# Nanobody substitutions against the Gnk2-homologous domain of CRRSP55

An exposed β-strand poses a double chemical problem for a binder: its backbone amides and carbonyls need hydrogen-bond partners in the right register, while its hydrophobic side chains need nonpolar cover. Here the strand belonged to the Gnk2-homologous domain of Arabidopsis thaliana cysteine-rich repeat secretory protein 55, and the binder was a 124-residue nanobody (VHH). All structures and changes in binding described below were computed, and none was measured.

Target sequence: TGAGLIYFNVANVTEIDPKKFDNELGALFDKIRSEAVLPKNKGLGKGKTKLTPFVTLNGLVQCTRDLSELDCAQCFATAVGSFMTTCHNKKGCRVLYSSCYVRYEFYPF

Starting nanobody: QVQLQESGGGLVQAGGSLRLSCAASGRSFSSYGMGWFRQAPGKEREFVAAISWNGLIIYDADSVKGRFAISRDNAKNTVYLQMNSLKPEDTAVYYCAASTYKGELYVEKYYDYWGQGTQVTVSS

Structure prediction before any mutation:
């Protein structure tokens, strides 16, 4: 089947407006998954962004080294899609496919 | 319908680990979502973790994230809760529960079948 394994924190985001959270999450992951597919980064992208003065969103994407840049980008795109569905407005989410992994949390990891 | 029996509770020092098991008997274990809840003295029962029927979606409570891991073994009709880095605040009776719902397994009212509970006590 192609379904990923999803772990998520059931707590809803309350620290910022949901639409603003969606935008910040999207922007962070657009940046780090674009970085991950650059050859020098070997499939890894990490980053963080402040949601408020007191709350930081931490993100990571990683794909296995056997994937081409295109396949890695596609795996990330599919995996990040869960952030807007199963994990929508949640304070943490991990999505694991056989070839890639995406994760965000409100704490460093 | 399904019958549930928890085991593995006990007394443990802060920082220690325990693994709770929930053995299911009856029909169709593999079609149920499974969850763990806990109730400390003087508090309402609270969600801890849940796992979907097919194991592909795992729900974690914010209060225990990073320290507890739920898993299931459908061949043994058993659900587990691995509890690491235990704190005195984790002291509670832990209940295993089963649900026919496919989503929102953190919502207590969706659970139809409950075990009797197992005591976990974390001493400082």
């Amino acid at each position: 089947t192609g379904a990923g394994l999803i772990y998520f924190n059931v707590a809803n985001v309350t620290e910022i407006d949901p639409k603003k959270f969606d935008n910040e999450l999207g922007a962070l992951f657009d940046k780090i998954r674009s970085e991950a597919v650059l050859p020098k980064n070997k499939g890894l992208g990490k980053g963080k962004t402040k949601l408020t003065p007191f709350v930081t969103l931490n993100g990571l994407v990683q794909c296995t080294r056997d994937l081409s840049e295109l396949d890695c980008a596609q795996c990330f795109a599919t995996a990040v899609g869960s952030f807007m569905t199963t994990c929508h407005n949640k304070k943490g989410c991990r999505v694991l496919y056989s070839s890639c992994y995406v994760r965000y949390e409100f704490y460093p990891f | 319908q399904v019958q549930l029996q928890e085991s593995g509770g006990g007394l443990v020092q802060a920082g220690g680990s325990l693994r709770l098991s929930c053995a299911a008997s009856g029909r169709s274990f593999s079609s149920y979502g499974m969850g763990w809840f806990r109730q400390a003295p003087g508090k309402e029962r609270e969600f801890v973790a849940a796992i979907s029927w097919n194991g592909l979606i795992i729900y974690d409570a914010d209060s225990v994230k990073g320290r507890f891991a739920i898993s299931r073994d459908n061949a043994k009709n058993t659900v587990y809760l691995q509890m690491n880095s235990l704190k005195p605040e984790d002291t509670a009776v832990y209940y295993c529960a089963a649900s026919t719902y496919k989503g929102e397994l953190y919502v207590e009212k969706y659970y139809d079948y409950w075990g009797q509970g197992t005591q976990v006590t974390v001493s400082s």

Numbering is sequential along each chain and follows no antibody scheme.

The site centred on the target's Leu5–Asn9 strand and the following loop residues, Val10 and Ala11. In the starting model, the nanobody's Leu56 and Ile58 in CDR2 and Asp60 in the framework formed backbone hydrogen bonds along this stretch. Its Ile57 and Tyr59 covered target Phe8, while its Phe47, Tyr59 and Tyr106 gathered around target Val10. Each trial was built on the current lead, the best design up to that point, and compared with it.

## 1. p.Ile57Lys and p.Tyr59Leu

Together, p.Ile57Lys and p.Tyr59Leu were predicted to weaken binding severely, and the starting design remained the lead. Both CDR2 residues had rested against target Phe8, with Tyr59 also reaching target Val10, but the variant could not be placed reliably. A charged lysine beside a hydrophobic patch may have been costly, although the leucine could also have contributed.

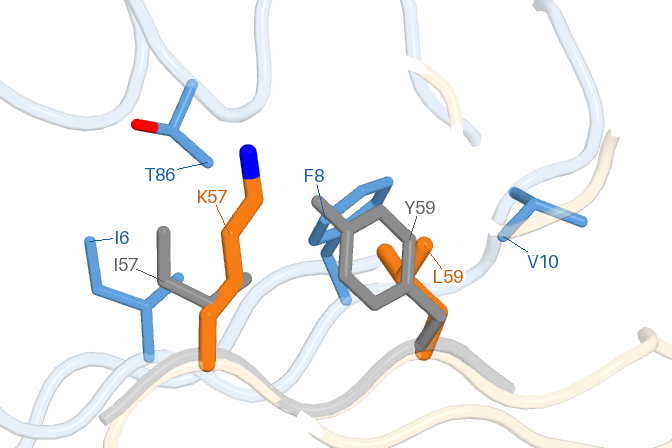
Close-up of p.Ile57Lys and p.Tyr59Leu, laid onto the earlier pose near target Ile6, Phe8 and Val10, with old side chains gray, new ones orange and target residues blue. Throughout, dashed lines are the polar contacts of just the one model drawn; the text counts only contacts that most of the models share.

## 2. p.Leu56Val and p.Lys109Ala

The pairing of p.Leu56Val with p.Lys109Ala was predicted to be highly damaging and was dropped. Leu56 had formed a backbone hydrogen bond with target Ile6, whereas Lys109 in CDR3 had no lasting contact. No dependable binding mode emerged. Valine branches right beside the backbone and might have fitted poorly at 56, but its effect was not isolated.

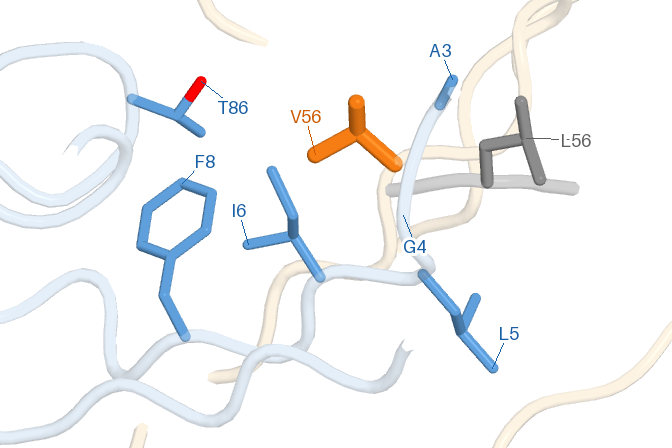
Close-up of p.Leu56Val on the earlier pose, with target Ala3, Gly4, Leu5 and Ile6.

## 3. p.Trp53Ser and p.Lys109Gly

The combination of p.Trp53Ser and p.Lys109Gly was predicted to be neutral and was not kept. Neither position 53 in CDR2 nor position 109 engaged the target consistently, before or after. Tolerance of glycine at 109 suggested that the valine had been the greater problem in trial 2.

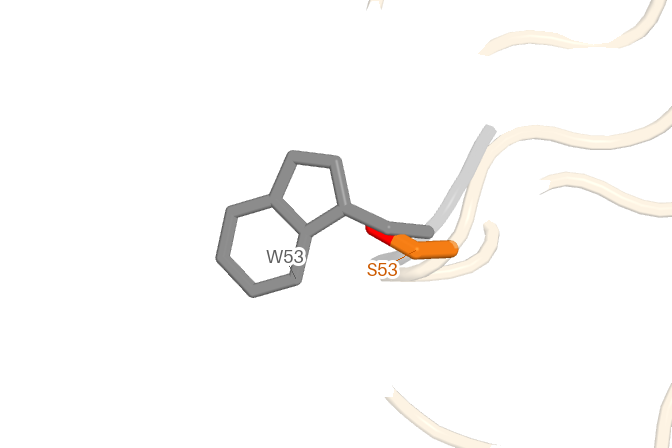
Close-up of p.Trp53Ser, with no target residue near enough to be drawn.

## 4. p.Ile57Tyr and p.Tyr106Glu

Introducing p.Ile57Tyr with p.Tyr106Glu was predicted to be strongly deleterious, so the lead stood. Ile57 had touched target Phe8, and Tyr106 in CDR3 had touched target Val10. With a bulky ring at one position and a carboxylate at the other, the complex became uncertain. Either substitution could have disturbed the nonpolar cover.

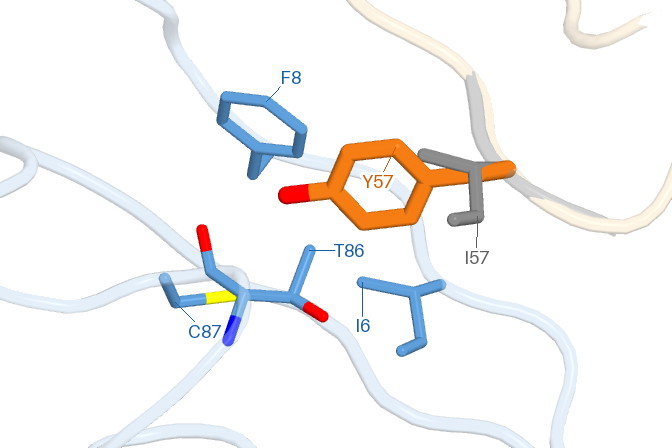
Close-up of p.Ile57Tyr on the earlier pose, with target Ile6, Phe8, Thr86 and Cys87.

## 5. p.Tyr106Lys

On its own, p.Tyr106Lys was predicted to weaken binding greatly and was discarded. The tyrosine had lain against target Val10, and the lysine variant had no trustworthy placement. A flexible, charged chain was probably a poor replacement for a broad ring, particularly with target Lys90 nearby.

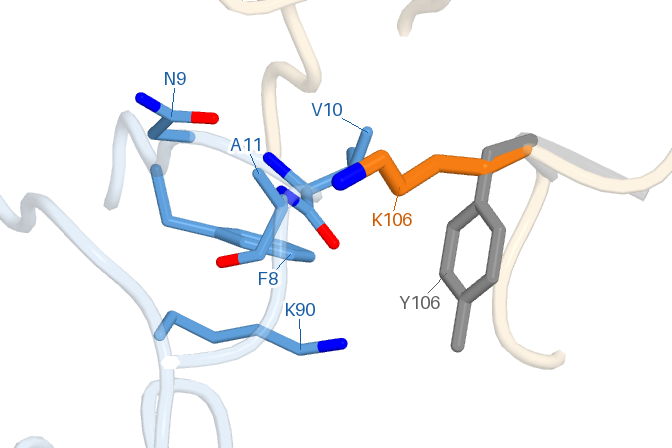
Close-up of p.Tyr106Lys on the earlier pose, with target Phe8, Val10 and Lys90.

## 6. p.Tyr59Met

The substitution p.Tyr59Met was predicted to strengthen binding, and this variant became the current lead. Methionine kept the tyrosine's contacts with target Phe8 and Val10, and the nanobody's Tyr106 now reached target Phe8 as well. A slim, unbranched, nonpolar side chain may have let these residues settle together more closely.

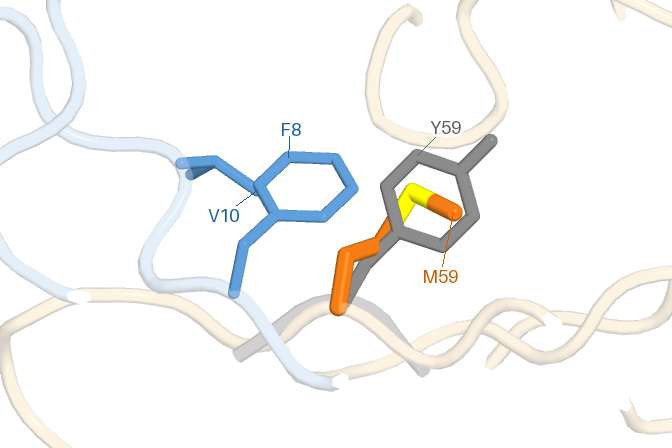
Close-up of p.Tyr59Met with target Phe8 and Val10.

## 7. p.Leu56Tyr

A large loss of binding was predicted for p.Leu56Tyr, which was not carried forward. In the current lead, Leu56 touched target Ala3 in addition to its backbone bond with target Ile6. The tyrosine variant did not settle into a credible complex, perhaps because a rigid ring was hard to accommodate at this end of the paired strands.

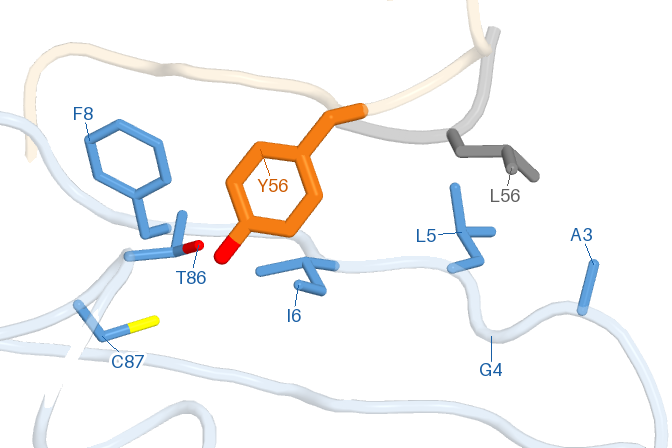
Close-up of p.Leu56Tyr on the earlier pose, with target Ala3, Gly4, Leu5 and Ile6.

## 8. p.Ile57Ser and p.Tyr106Ala

Combined, p.Ile57Ser and p.Tyr106Ala were predicted to be very damaging, and the lead was unchanged. Ile57 had covered target Phe8, and Tyr106 had covered both target Phe8 and Val10. The variant's position on the target was unresolved. Shrinking both side chains presumably removed too much hydrophobic surface, though their shares could not be separated.

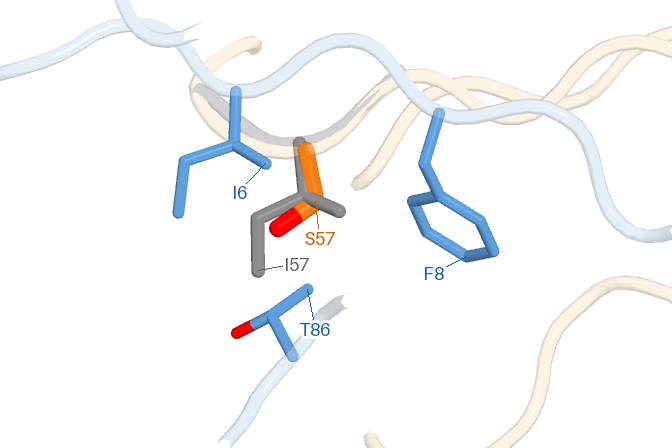
Close-up of p.Ile57Ser on the earlier pose, with target Ile6, Phe8 and Thr86.

## 9. p.Ile57His

The single substitution p.Ile57His was predicted to weaken binding sharply and was set aside. Isoleucine had met target Phe8, but with histidine no reliable interface was found. This isolated position 57 and suggested that a flat, polar ring could not stand in for a compact aliphatic group.

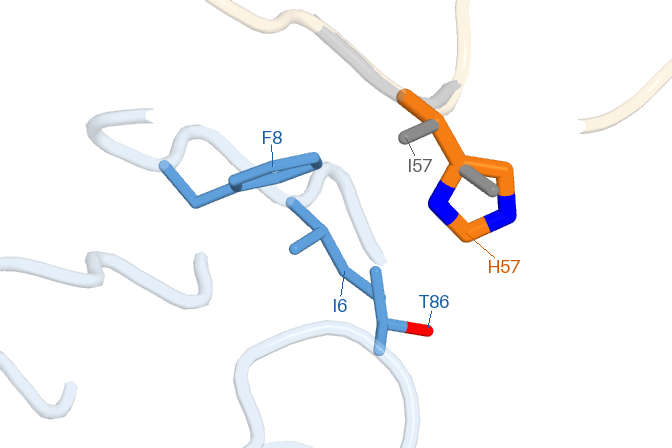
Close-up of p.Ile57His on the earlier pose, with target Ile6, Phe8 and Thr86.

## 10. p.Gly55Glu and p.Ile57Ser

Pairing p.Gly55Glu with p.Ile57Ser was predicted to be severely deleterious, and neither was retained. Gly55 in CDR2 had only grazed target Leu5, while Ile57 had leaned on target Phe8. The variant's docking was ambiguous. Serine offered little nonpolar surface, and replacing glycine may also have strained the loop.

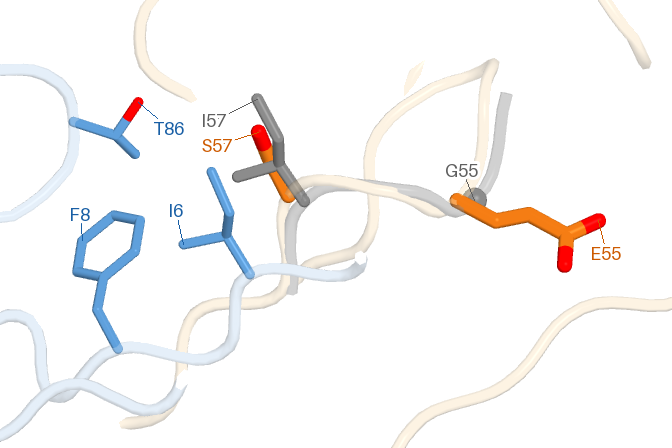
Close-up of p.Gly55Glu and p.Ile57Ser on the earlier pose, with target Ile6, Phe8 and Thr86.

## 11. p.Trp53Arg and p.Glu104Lys

Together, p.Trp53Arg and p.Glu104Lys were predicted to be beneficial, and both joined Met59 in the current lead. Neither position 53 nor position 104 in CDR3 made a persistent target contact in either design, so contacts did not explain the gain. Added positive charge or altered loop shape might have mattered, but neither substitution could be credited alone.

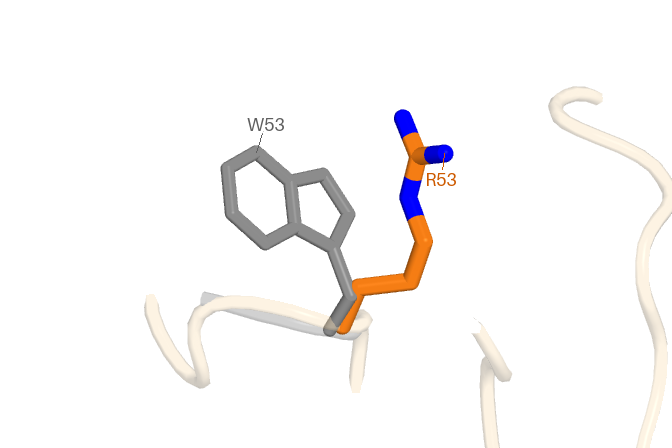
Close-up of p.Trp53Arg, with no target residue close enough to appear.

## 12. p.Leu56Arg

The substitution p.Leu56Arg was predicted to be tolerated, with no clear gain, so leucine stayed. Arginine preserved the backbone bond to target Ile6 and touched target Ala3, which Leu56 did not do in this lead. Like leucine, arginine is unbranched at the β-carbon and flexible, and it could plausibly hold its charge out in solvent.

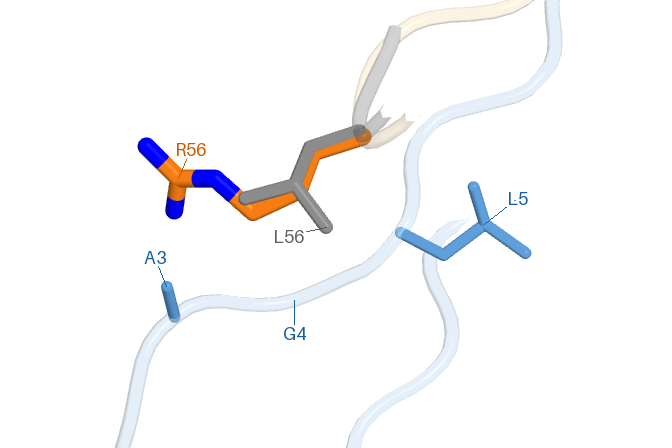
Close-up of p.Leu56Arg with target Ala3, Gly4 and Leu5.

## 13. p.Leu56Ile

Binding was predicted to weaken greatly with p.Leu56Ile, which was rejected. Leucine had supported the backbone bond to target Ile6, yet its isomer gave no convincing complex. Since the two have the same size and similar hydrophobicity, shape was the likely cause, with β-branching implicated as it had been for valine.

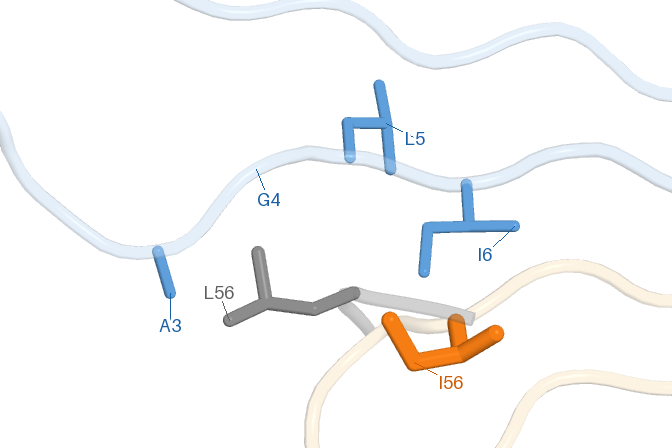
Close-up of p.Leu56Ile on the earlier pose, with target Ala3, Gly4, Leu5 and Ile6.

## 14. p.Leu56Val and p.Ile58Phe

Joining p.Leu56Val to p.Ile58Phe was predicted to be highly deleterious, leaving the lead in place. Leu56 had bonded to the backbone of target Ile6. Ile58 had bonded to the backbones of target Ile6 and Phe8, with its side chain against target Tyr7. The variant could not be positioned with confidence, and either the branched valine or the larger ring might have upset the pairing.

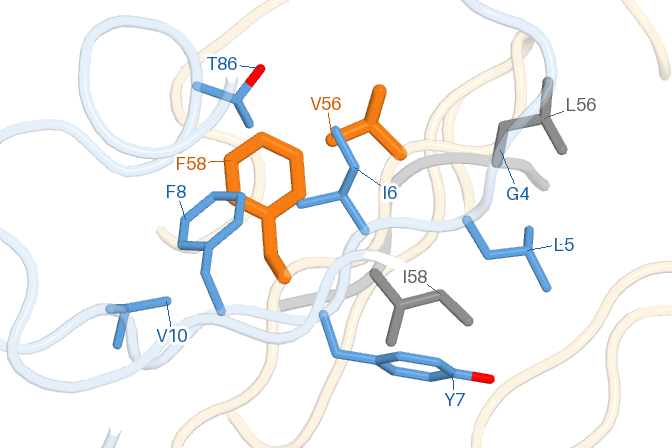
Close-up of p.Leu56Val and p.Ile58Phe with the target stretch from Gly4 to Phe8.

## 15. p.Tyr106Gln

The substitution p.Tyr106Gln was predicted to weaken binding and was not adopted. In the current lead, Tyr106 covered target Phe8 and Val10 and hydrogen-bonded to target Lys90. Glutamine kept only the Val10 contact. Elsewhere, the nanobody's Ile58 reached target Leu5, and its Asp60 touched and hydrogen-bonded to target Tyr7, but these gains apparently did not compensate.

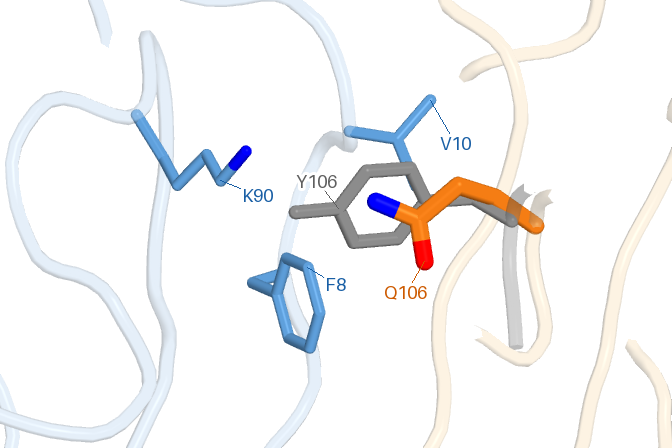
Close-up of p.Tyr106Gln with target Phe8, Val10 and Lys90.

## 16. p.Ile58Tyr

A severe loss of binding was predicted for p.Ile58Tyr, so isoleucine was kept. Ile58 had sat in the middle of the pairing, bonded to the backbones of target Ile6 and Phe8 and resting against target Tyr7. With tyrosine, the binding mode became doubtful. As with phenylalanine in trial 14, the ring may have been too bulky for the strands to stay aligned.

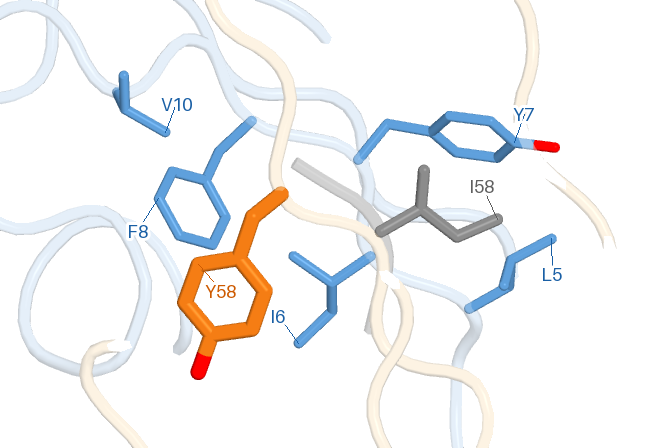
Close-up of p.Ile58Tyr on the earlier pose, with target Leu5, Ile6, Tyr7 and Phe8.

## 17. p.Tyr106Asn

The substitution p.Tyr106Asn was predicted to be damaging, and the lead was retained. Asparagine still touched target Val10 but lost the contact with target Phe8 and the hydrogen bond to target Lys90. The resemblance to glutamine suggested that a neutral amide could preserve the complex but lacked tyrosine's reach and surface.

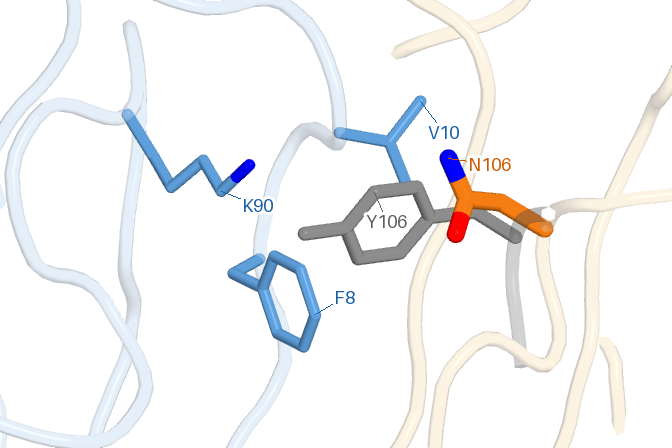
Close-up of p.Tyr106Asn with target Phe8, Val10 and Lys90.

## 18. p.Leu56Ile and p.Ile57Tyr

Together, p.Leu56Ile and p.Ile57Tyr were predicted to be deleterious and were not kept. Ile56 maintained the backbone bond to target Ile6, while Tyr57 left target Phe8 for target Ile6 and Thr86. Target Tyr7 gained contact and a hydrogen bond with the nanobody's Asp60, plus a hydrogen bond involving the backbone at its Phe68. The loss was milder than with p.Leu56Ile alone, so the penalty for β-branching depended on the neighbouring residue. Tyrosine may have allowed a shifted fit, at the cost of covering target Phe8.

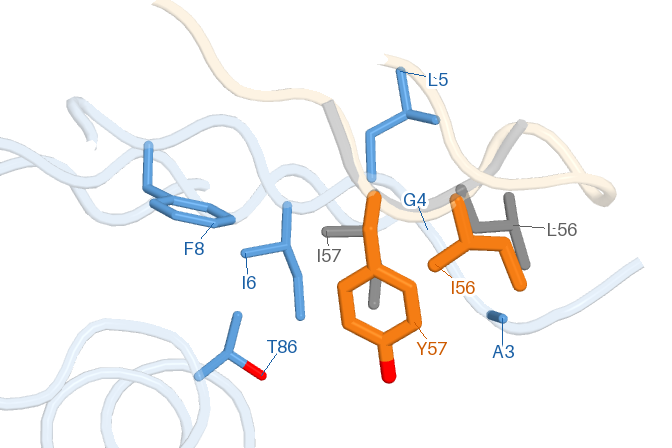
Close-up of p.Leu56Ile and p.Ile57Tyr with target Ala3, Ile6, Phe8 and Thr86.

## The resulting design

The best design was the lead from trial 11, carrying p.Trp53Arg, p.Tyr59Met and p.Glu104Lys. It was predicted to bind far more strongly than the start, although its modelled interface was only moderately confident.

Final nanobody: QVQLQESGGGLVQAGGSLRLSCAASGRSFSSYGMGWFRQAPGKEREFVAAISRNGLIIMDADSVKGRFAISRDNAKNTVYLQMNSLKPEDTAVYYCAASTYKGKLYVEKYYDYWGQGTQVTVSS

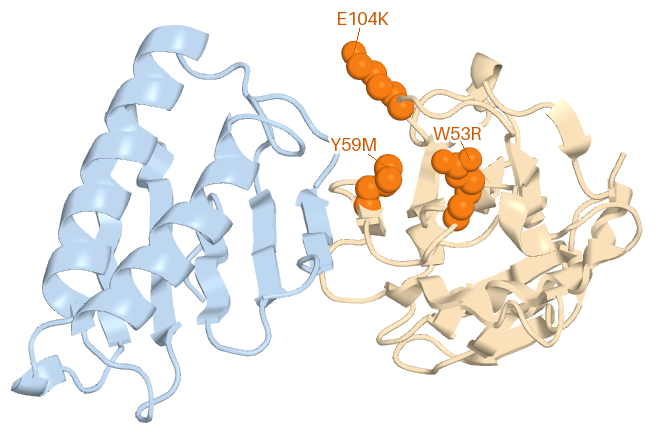
The whole final complex, with the target pale blue, the nanobody pale orange and side chains that differ from the start as orange spheres.

## What the predictions favored at this site

The predictions favored backbone pairing of the nanobody's Leu56, Ile58 and Asp60 with the target's Ile6, Phe8 and Val10, backed by close nonpolar cover of the last two. Isoleucine was preferred at nanobody positions 57 and 58, facing target Phe8 and Tyr7 respectively. Flexible methionine improved on tyrosine at 59, and position 56 accepted leucine or arginine. Tyrosine suited 106, where its ring met target Phe8 and Val10 and it could hydrogen-bond to target Lys90. Arg53 and Lys104 were favored as a pair, for reasons that remained unclear.

The framework completed the interface, with Phe47 against target Val10, Asp62 against target Asn9 and Ala11 and hydrogen-bonded to Asn9, and Lys65 against target Tyr107. These positions were never varied, so their preferences were unknown.

The choices to avoid, on these predictions, were β-branched residues or tyrosine at nanobody position 56, aromatic rings at 58, and charged or smaller residues at 106. Every variant that replaced Ile57 with a polar, charged or aromatic residue also fared worse, though only histidine was tested alone.